Tuning an antibody Fv against a LuxR-type regulator

The target is a LuxR C-terminal-related transcriptional regulator from Nannocystis pusilla, or possibly one domain of it: MLTTRQREILVRVASGMAGKEIAGDLGIALKTVEFHKARISQQLGLRSRAAMTRYALEHGLAPLRKRD

The starting binder is an antibody Fv: VH: EVKLVESGGGLVKPGGSLKLSCAASGFTISDYRMSWVRQSPEKRLEWVAEVLPFGSGTYYPDTVTGRFTISRDNAKNILYLEMSSLRSEDTAMYYCTRQPIVLLPGSNSEYWGQGTLVTVSA VL: DILLTQSPASLSASVGETVTITCRASENVSKFLAWYQQKQGKSPQLLVYNANKLAEGVPSRFSGSGSDTQFSLKINTLQPEDFGTYYCQHKLFYPLTFGGGTKLEIK

The predicted pose of the binder on its target:
């Protein structure tokens, strides 16, 4: 089960935010964001942004964004 | 018990503004995708706004973009819909919804309030 | 925007009958389709999510099926409380559009 911090980061990854944007939005260091992303990746077997985005979609965290 | 109660509807003239509230109880509003859905007098349903968990994004259809703003007050556990430049076609029952999240225990249910009526008429 | 076309628009049936309602999507929505029931004077209520999963508390006489562009809601052995209007909604891409509804009336 993902922690609250992990869900906060995953939702933002699925929304298309870069690590620096996530760090600024959450008020934490970029290194901390990258640590949590790596833990999510390892724990869930998600090897890409696309995989994390699909996971978020399938579990009700975020629909896909409208394409630019 | 999960409960959603909408308020703030009423009669308004075209070009006017209105702010709807949705008081939530039985859960923490920031953990969920929260949406507004409206139902026209012709019974057509239209999703009109959504805010993602943890304040991570807001989204709208083209029919209301630039005129409607979804927001929430996490301390009060209230979801808002600010509406401006209202038109007759915005006349509808406005529902607040909590979207399901499979990851959270007891969160696979979707909840709807009873709605608040907005009438836009000259 | 993804258009959802429901058929039929209305349907008359007797208690005890089995009915099927369909929803066709203009684009592939994978499994991300929901069904709602709305009784007169009430707000919509979720019946099915992710095409075939029953929401909590929904009787097993309801079932959803389909994927991609073709979806169905089946109601076995209609009960008096099942009459009302049914809507599909996709949840894949914003905007999260609804179908036009299917009104189920007592014969």
């Amino acid at each position: 089960m993902l922690t609250t911090r992990q869900r906060e980061i995953l939702v933002r990854v699925a929304s298309g935010m870069a690590g620096k944007e996530i760090a600024g939005d959450l008020g934490i260091a970029l290194k901390t964001v990258e640590f949590h992303k790596a833990r999510i990746s390892q724990q869930l077997g998600l090897r890409s942004r696309a995989a994390m985005t699909r996971y978020a979609l399938e579990h009700g965290l975020a629909p896909l964004r409208k394409r630019d | 018990e999960v409960k959603l109660v909408e308020s703030g509807g009423g009669l308004v003239k075209p070009g006017g503004s209105l702010k709807l509230s949705c008081a939530a109880s039985g859960f923490t509003i920031s953990d969920y995708r929260m949406s507004w859905v409206r139902q026209s007098p012709e019974k057509r349903l239209e999703w009109v706004a959504e805010v993602l968990p943890f304040g991570s994004g807001t989204y709208y259809p083209d029919t209301v973009t630039g005129r409607f703003t979804i927001s929430r007050d996490n301390a009060k556990n209230i979801l808002y819909l600010e509406m401006s430049s209202l038109r007759s076609e915005d006349t509808a029952m406005y529902y607040c919804t909590r979207q399901p999240i499979v990851l959270l225990p007891g969160s696979n249910s979707e909840y709807w309030g009873q709605g608040t009526l907005v009438t836009v008429s000259a | 925007d993804i258009l959802l076309t429901q058929s039929p628009a209305s349907l008359s049936a007797s208690v005890g009958e089995t009915v099927t309602i369909t929803c066709r999507a203009s684009e592939n929505v994978s499994k991300f389709l929901a069904w709602y029931q709305q009784k007169q004077g009430k707000s919509p209520q979720l019946l099915v999510y992710n095409a075939n999963k029953l929401a909590e508390g929904v009787p097993s006489r309801f079932s959803g099926s389909g994927s991609d562009t073709q979806f169905s809601l089946k109601i076995n052995t209609l009960q008096p409380e099942d009459f009302g209007t049914y809507y599909c909604q996709h949840k894949l891409f914003y905007p999260l559009t609804f179908g036009g509804g299917t009104k189920l009336e007592i014969k």

Binder residues carry H: or L: for the heavy or light chain, each numbered sequentially, and target residues have no prefix. The site comprises two helical stretches, around R7 to S15 and R54 to H59, and a loop running on from G60. Initially, CDR-H2 lies against the first stretch, CDR-H3 and CDR-L1 meet the second, and CDR-L3 follows the loop. Every structure and outcome here is a computed estimate, presumably sensible but never measured.

Each candidate is made from and compared with the incumbent, the best design so far.

What do H:G55W and L:S30Q do to the starting design?

Result: The pair is predicted to be helpful and is carried forward. In CDR-L1, L:S30 has no steady contact, whereas the longer glutamine reaches R54 with a hydrogen bond. H:W55 finds no stable partner, so that bond is the likelier cause, though neither mutation is tested alone.

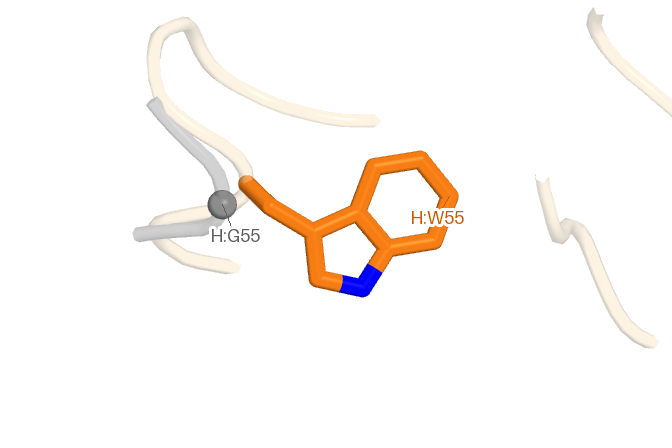
H:G55W has no target residue near enough to draw; close-ups show old side chains in gray, new ones in orange and target residues in blue. Throughout, dashed lines are the polar contacts of just the one model drawn; a bond that most other predictions lack is treated as absent in the text.

How about H:L52F, H:P53I, H:I101T and H:L103R?

Result: This candidate is far inferior by the score and cannot be placed reliably on the target. In the incumbent, H:L52 touches V11 and A62, while the other three surround L61. Polar and charged replacements probably suit this hydrophobic patch badly.

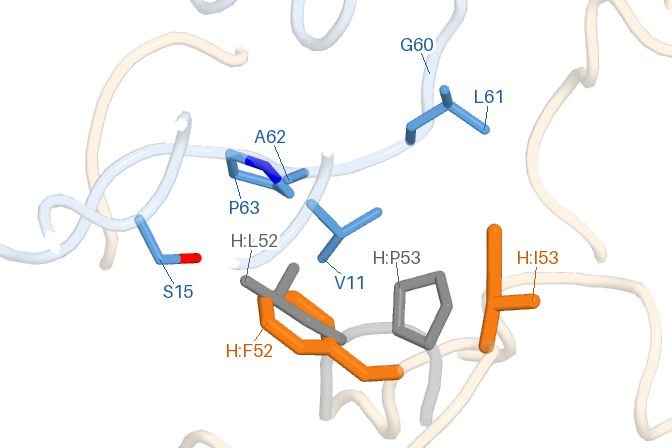
H:L52F and H:P53I are shown with V11, L61 and A62.

What comes of L:F32M with L:F93L?

Result: The candidate is a much poorer predicted binder, with an uncertain pose. The original rings lie against L57 and E58 (L:F32) and L64 through K66 (L:F93). Both replacements remain hydrophobic, suggesting that shape matters at one position or both.

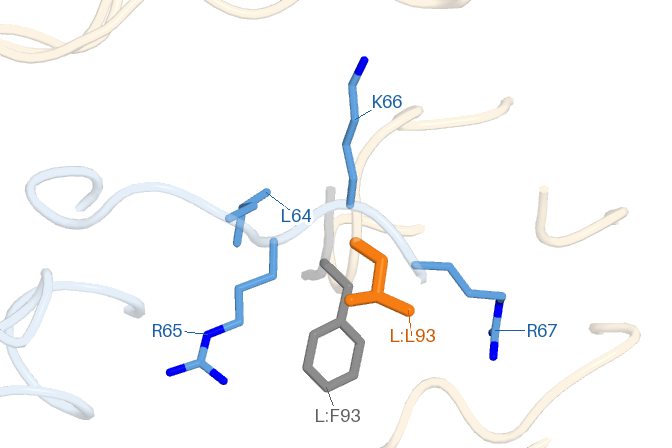
L:F93L appears beside L64 through R67.

How do H:I101M and L:Y94V fare?

Result: They are predicted to be harmful. Methionine still meets L61, and valine keeps the tyrosine's P63 contact and backbone bond to L64 while adding R65. Despite gains elsewhere, H:R33 leaves L61 and L:L96 leaves P63, which may indicate a looser fit around the loop.

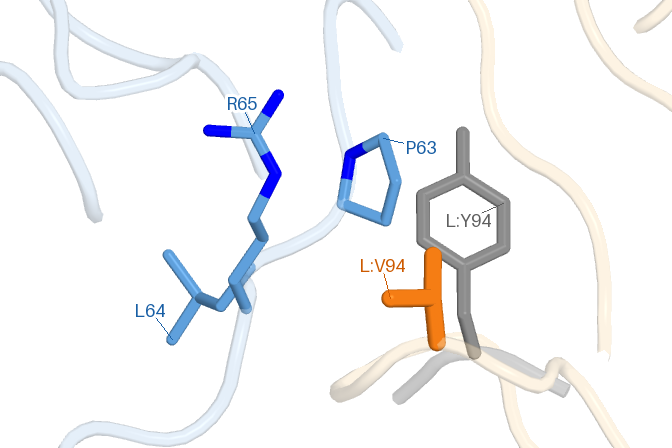
L:Y94V is drawn with P63, L64 and R65.

What if CDR-L3 takes L:L92V and L:F93Y?

Result: The change is predicted to be harmless but no advance, so the incumbent stays. The shorter valine gives up L57 yet keeps its packing and backbone bond with L64. Tyrosine covers the same residues as phenylalanine, plausibly because the ring is preserved.

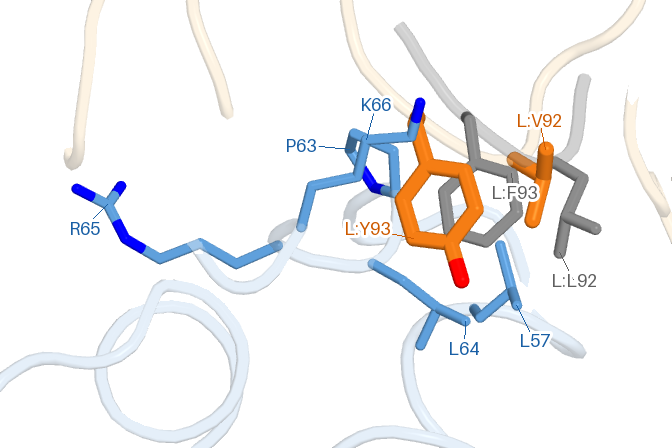
L:L92V and L:F93Y are shown near L57, L64, R65 and K66.

What is the effect of H:P100L with L:F32S?

Result: By the score the candidate is far inferior, and no dependable pose emerges. H:P100 only grazes H59 and G60, though it may shape CDR-H3. A small, polar serine is unlikely to replace the L:F32 ring over L57 and E58.

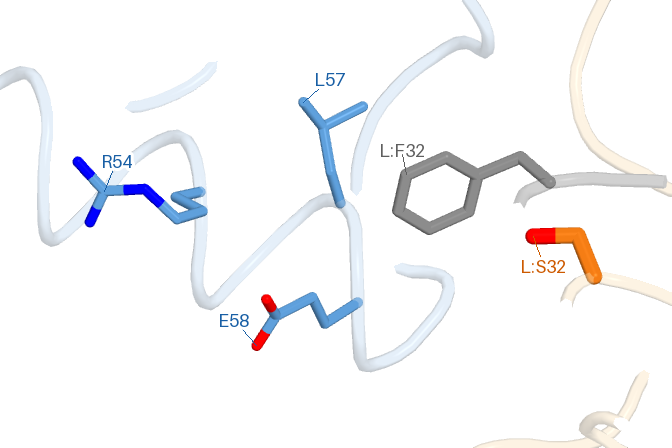
L:F32S appears with R54, L57 and E58.

And H:V102P with H:S109E, both in CDR-H3?

Result: These are predicted to be very harmful, leaving the pose unresolved. H:S109 has no steady contact, but H:V102 forms a backbone-to-backbone hydrogen bond with H59. Proline lacks an amide hydrogen and restricts the backbone, so it could disrupt that pairing.

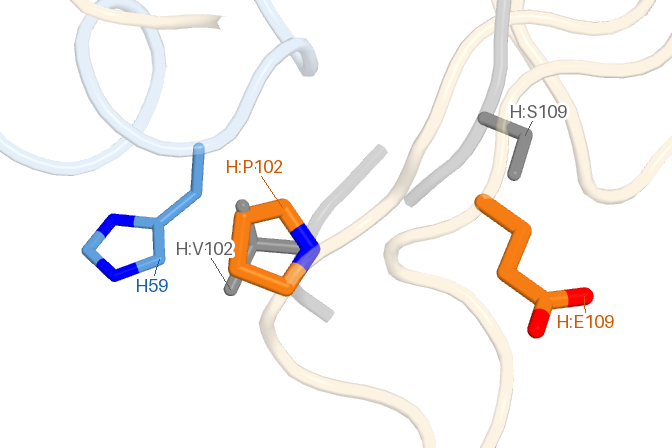
H:V102P and H:S109E are drawn with H59.

What happens with H:V102L and H:L104D?

Result: A much poorer predicted binder emerges, with no trustworthy placement. Beforehand, H:V102 rests on H59 and H:L104 just brushes R7. Valine to leucine is the milder change, so the new charge in this hydrophobic loop is the likelier problem.

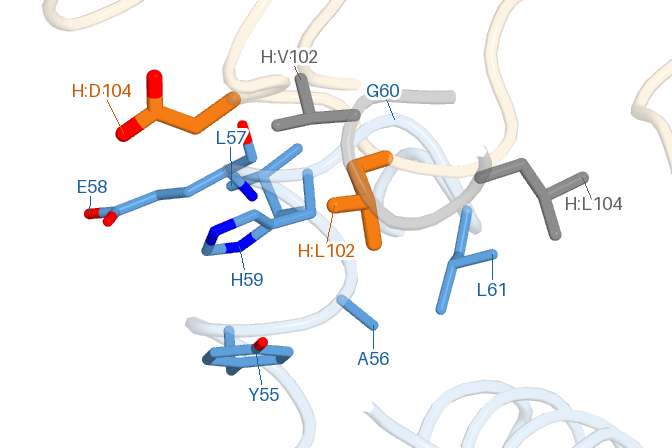
H:V102L and H:L104D are overlaid on the incumbent's pose, with Y55 through L61.

How does CDR-H2 respond to H:W55S and H:G57I?

Result: This candidate is far superior by the score and becomes the incumbent. Where glycine offers no side chain, H:I57 packs against R12 and S15, while neighboring H:S56 lets go of R12. H:S55 only skims V11 and R12. The new helix packing probably helps, though removing an idle tryptophan may too.

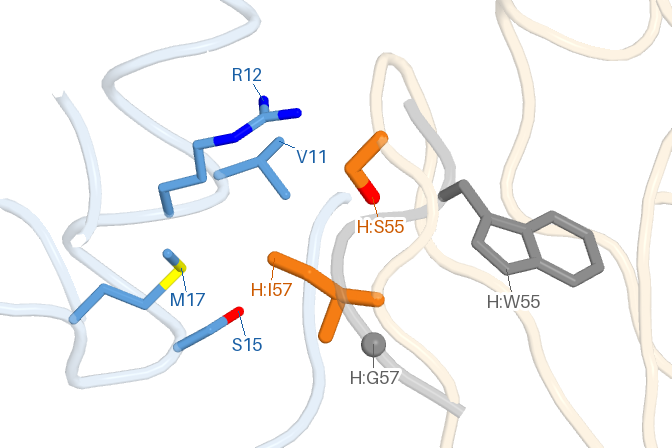
H:G57I and H:W55S appear with V11, R12, S15 and M17.

What about H:E50I, H:F54W, H:S56R and L:L96I?

Result: The set makes a poorer predicted binder. Tryptophan keeps the phenylalanine's contacts with R7, E8 and R12 and adds L61, and L:I96 still meets P63. H:I50 loses only a marginal touch on P63, and H:R56 finds no partner. The contacts do not explain the decline.

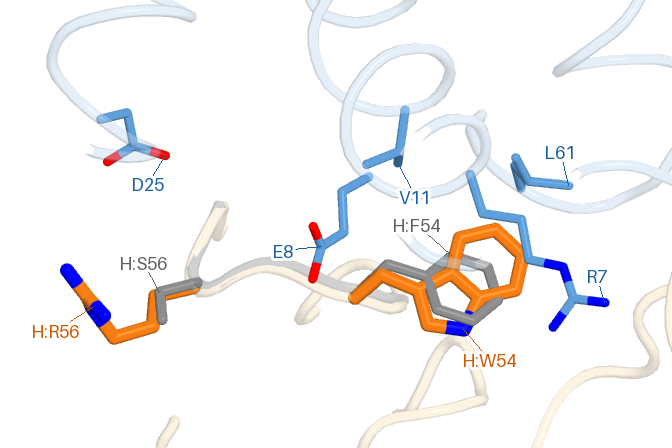
H:F54W and H:S56R are shown with R7, E8, V11, D25 and L61.

Where do H:I101P and L:L96Q lead?

Result: They are predicted to be very harmful. L:Q96 remains on P63, but H:P101 loses the isoleucine's packing on L61, and the adjacent backbone bond from H:V102 to H59 disappears. Proline may bend CDR-H3 out of register.

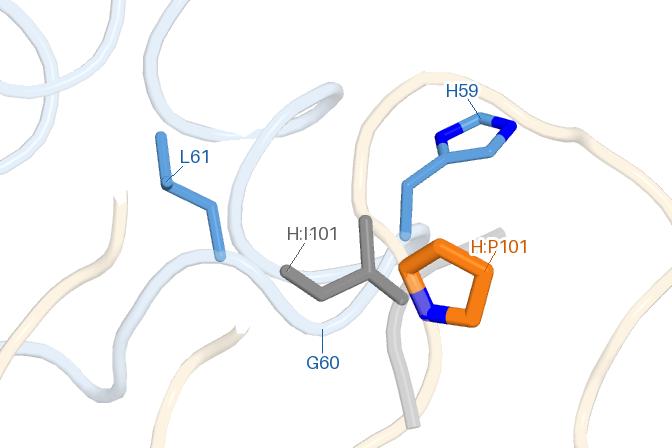
H:I101P is drawn beside H59, G60 and L61.

What follows from H:R33K, H:Y59K, H:L104M and L:Y94W?

Result: The candidate is far inferior by the score. H:K33 keeps the bond to the G60 backbone but loses P63, H:K59 loses R65, and H:M104 no longer grazes R7. L:W94 touches P63 and L64 without the tyrosine's backbone bond. Together these losses probably loosen the hold on the loop.

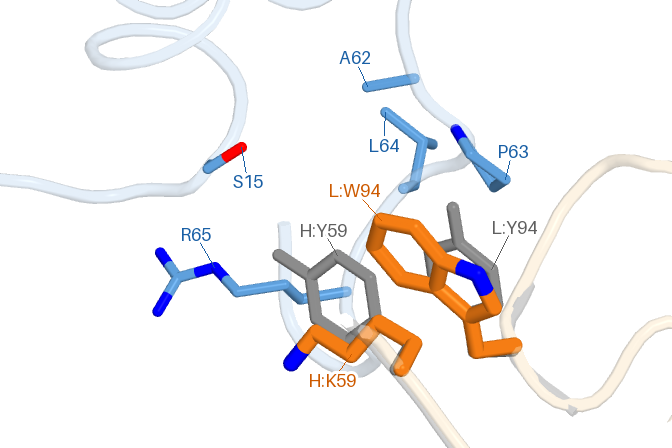
L:Y94W and H:Y59K appear with P63, L64 and R65.

How do H:P53L, H:L104F, L:E27D and L:L92Q compare?

Result: They give a much poorer predicted binder. H:L53 adds V11, and H:F104 stays peripheral. However, the shorter L:D27 loses the glutamate's salt bridge to K66, and polar L:Q92 keeps its backbone bond but no longer packs against L57 or L64. The light-chain losses may dominate.

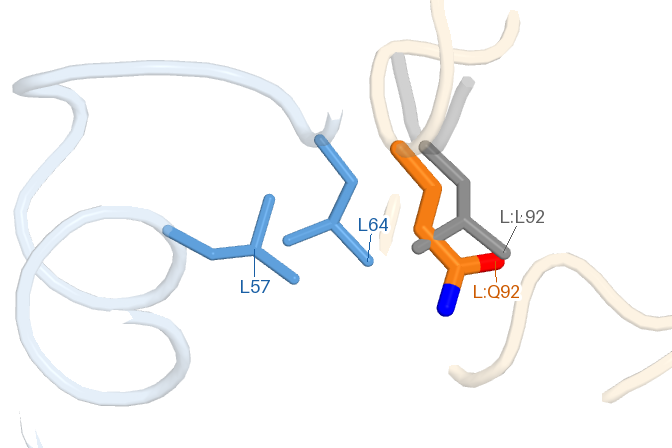
L:L92Q is shown with L57 and L64.

What do H:F54Q, H:I57Q, L:F32I and L:K91W bring?

Result: The combination is predicted to be very harmful, and its pose is unreliable. Glutamines replace hydrophobic groups resting on R7 and E8 and on R12 and S15, and the ring over R54 and L57 goes. Tryptophan adds bulk near L57 and P63. Any of these could be responsible.

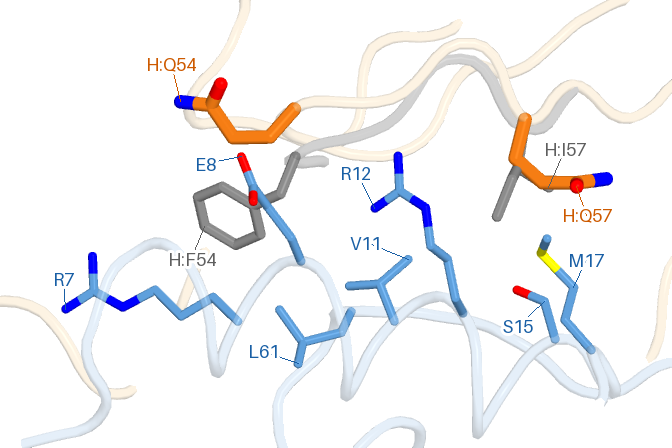
H:F54Q and H:I57Q are overlaid on the incumbent's pose, with R7, E8, R12 and S15.

And H:F54G together with H:I101E?

Result: This is far inferior by the score, with no convincing placement. Glycine removes the ring lying along R7 and E8, while glutamate puts a charge where isoleucine meets hydrophobic L61. Both are plausibly costly.

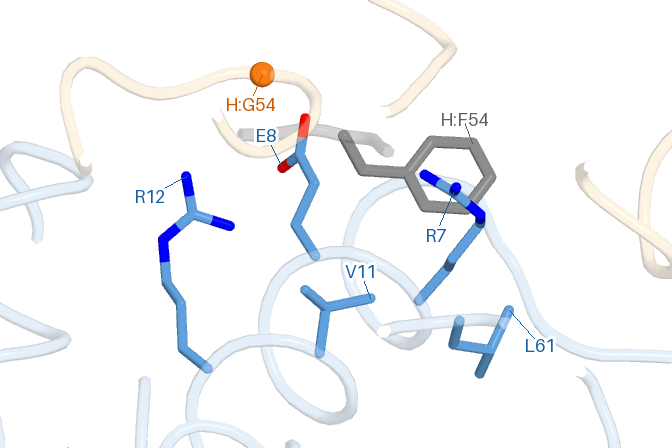
H:F54G appears with R7, E8, V11, R12 and L61.

What of H:L52Y, H:P100S, H:I101V and L:L92M?

Result: The candidate is a much poorer predicted binder. H:Y52 adds contacts with S15 and P63, including a hydrogen bond, and H:S100 stays marginal. But the smaller H:V101 scarcely reaches L61, L:M92 retains only its backbone bond, and L:Q30 and L:F32 both lose R54. These losses seem to outweigh the gains.

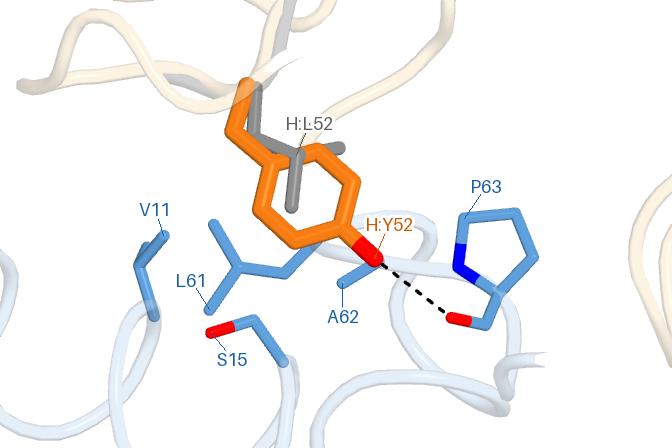
H:L52Y is drawn with V11, S15, A62 and P63.

How does the design take H:R33G and L:F32L?

Result: The pair is predicted to be very harmful, and the pose becomes doubtful. Glycine removes the CDR-H1 side chain that bonds to G60 and leans on P63, while leucine replaces the ring against R54 and L57. Their effects cannot be separated.

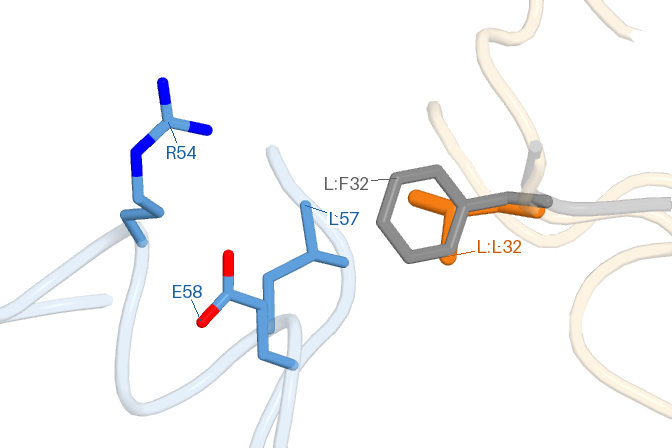
L:F32L is shown beside R54, L57 and E58.

What happens with H:P100M, H:V102L, H:L103I and L:F93M?

Result: This candidate is superior by the score and is kept. H:L102 preserves the packing and backbone bond with H59, H:I103 adds R7 to Y55, H59 and L61, and H:M100 remains marginal. L:M93 holds only L64, and K66 trades its salt bridge with L:E27 for one with H:D62. A better hydrophobic fit of CDR-H3 is plausible, but no single mutation can be credited.

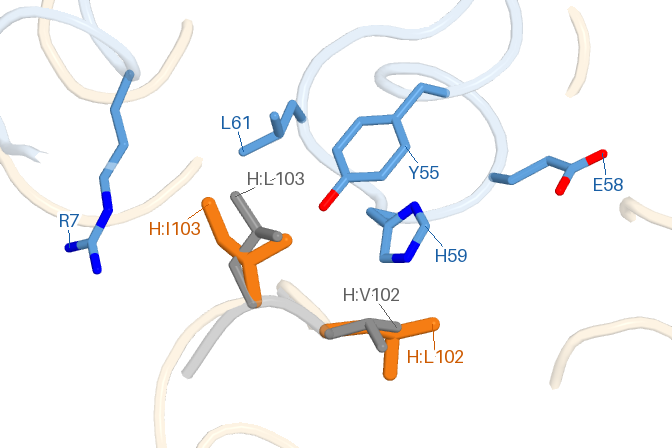
H:L103I and H:V102L appear with R7, Y55, H59 and L61.

The best design overall, a far better predicted binder than the start, carries H:G55S, H:G57I, H:P100M, H:V102L, H:L103I, L:S30Q and L:F93M: VH: EVKLVESGGGLVKPGGSLKLSCAASGFTISDYRMSWVRQSPEKRLEWVAEVLPFSSITYYPDTVTGRFTISRDNAKNILYLEMSSLRSEDTAMYYCTRQMILILPGSNSEYWGQGTLVTVSA VL: DILLTQSPASLSASVGETVTITCRASENVQKFLAWYQQKQGKSPQLLVYNANKLAEGVPSRFSGSGSDTQFSLKINTLQPEDFGTYYCQHKLMYPLTFGGGTKLEIK

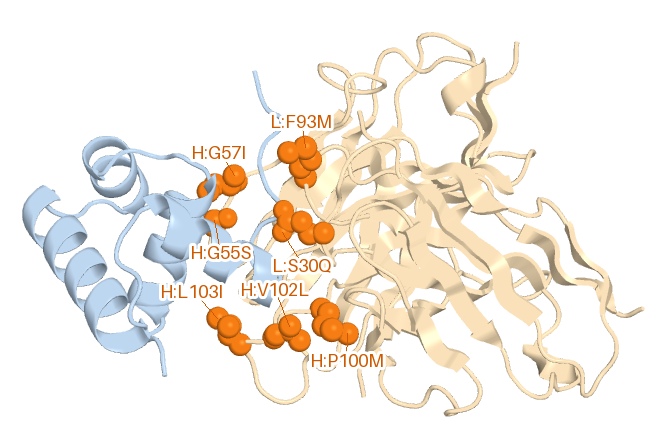
The final complex has the target in pale blue, the binder in pale orange and side chains that differ from the start as orange spheres.

What does this target want from a binder? Since mutations always come in groups, preferences at single positions are inferred. The predictions favor hydrophobic side chains around L61 and H59, namely H:P53, H:I101, H:L102 and H:I103. Along the first helix they favor H:L52 on V11, the H:F54 ring on R7 and E8, and branched H:I57 on R12 and S15. On the second they favor a hydrogen-bonding L:Q30 for R54 and an aromatic L:F32 over L57; every candidate replacing that ring is a much poorer predicted binder.

They also favor hydrogen bonds to the target's backbone, from H:R33 to G60, H:L102 to H59, and L:L92 and L:Y94 to L64, with nonpolar packing on P63 and L64 and an acidic partner for K66. They disfavor charges or new prolines from H:101 to H:104, shortening H:R33 or H:I101, and exchanging hydrophobic contacts for polar side chains.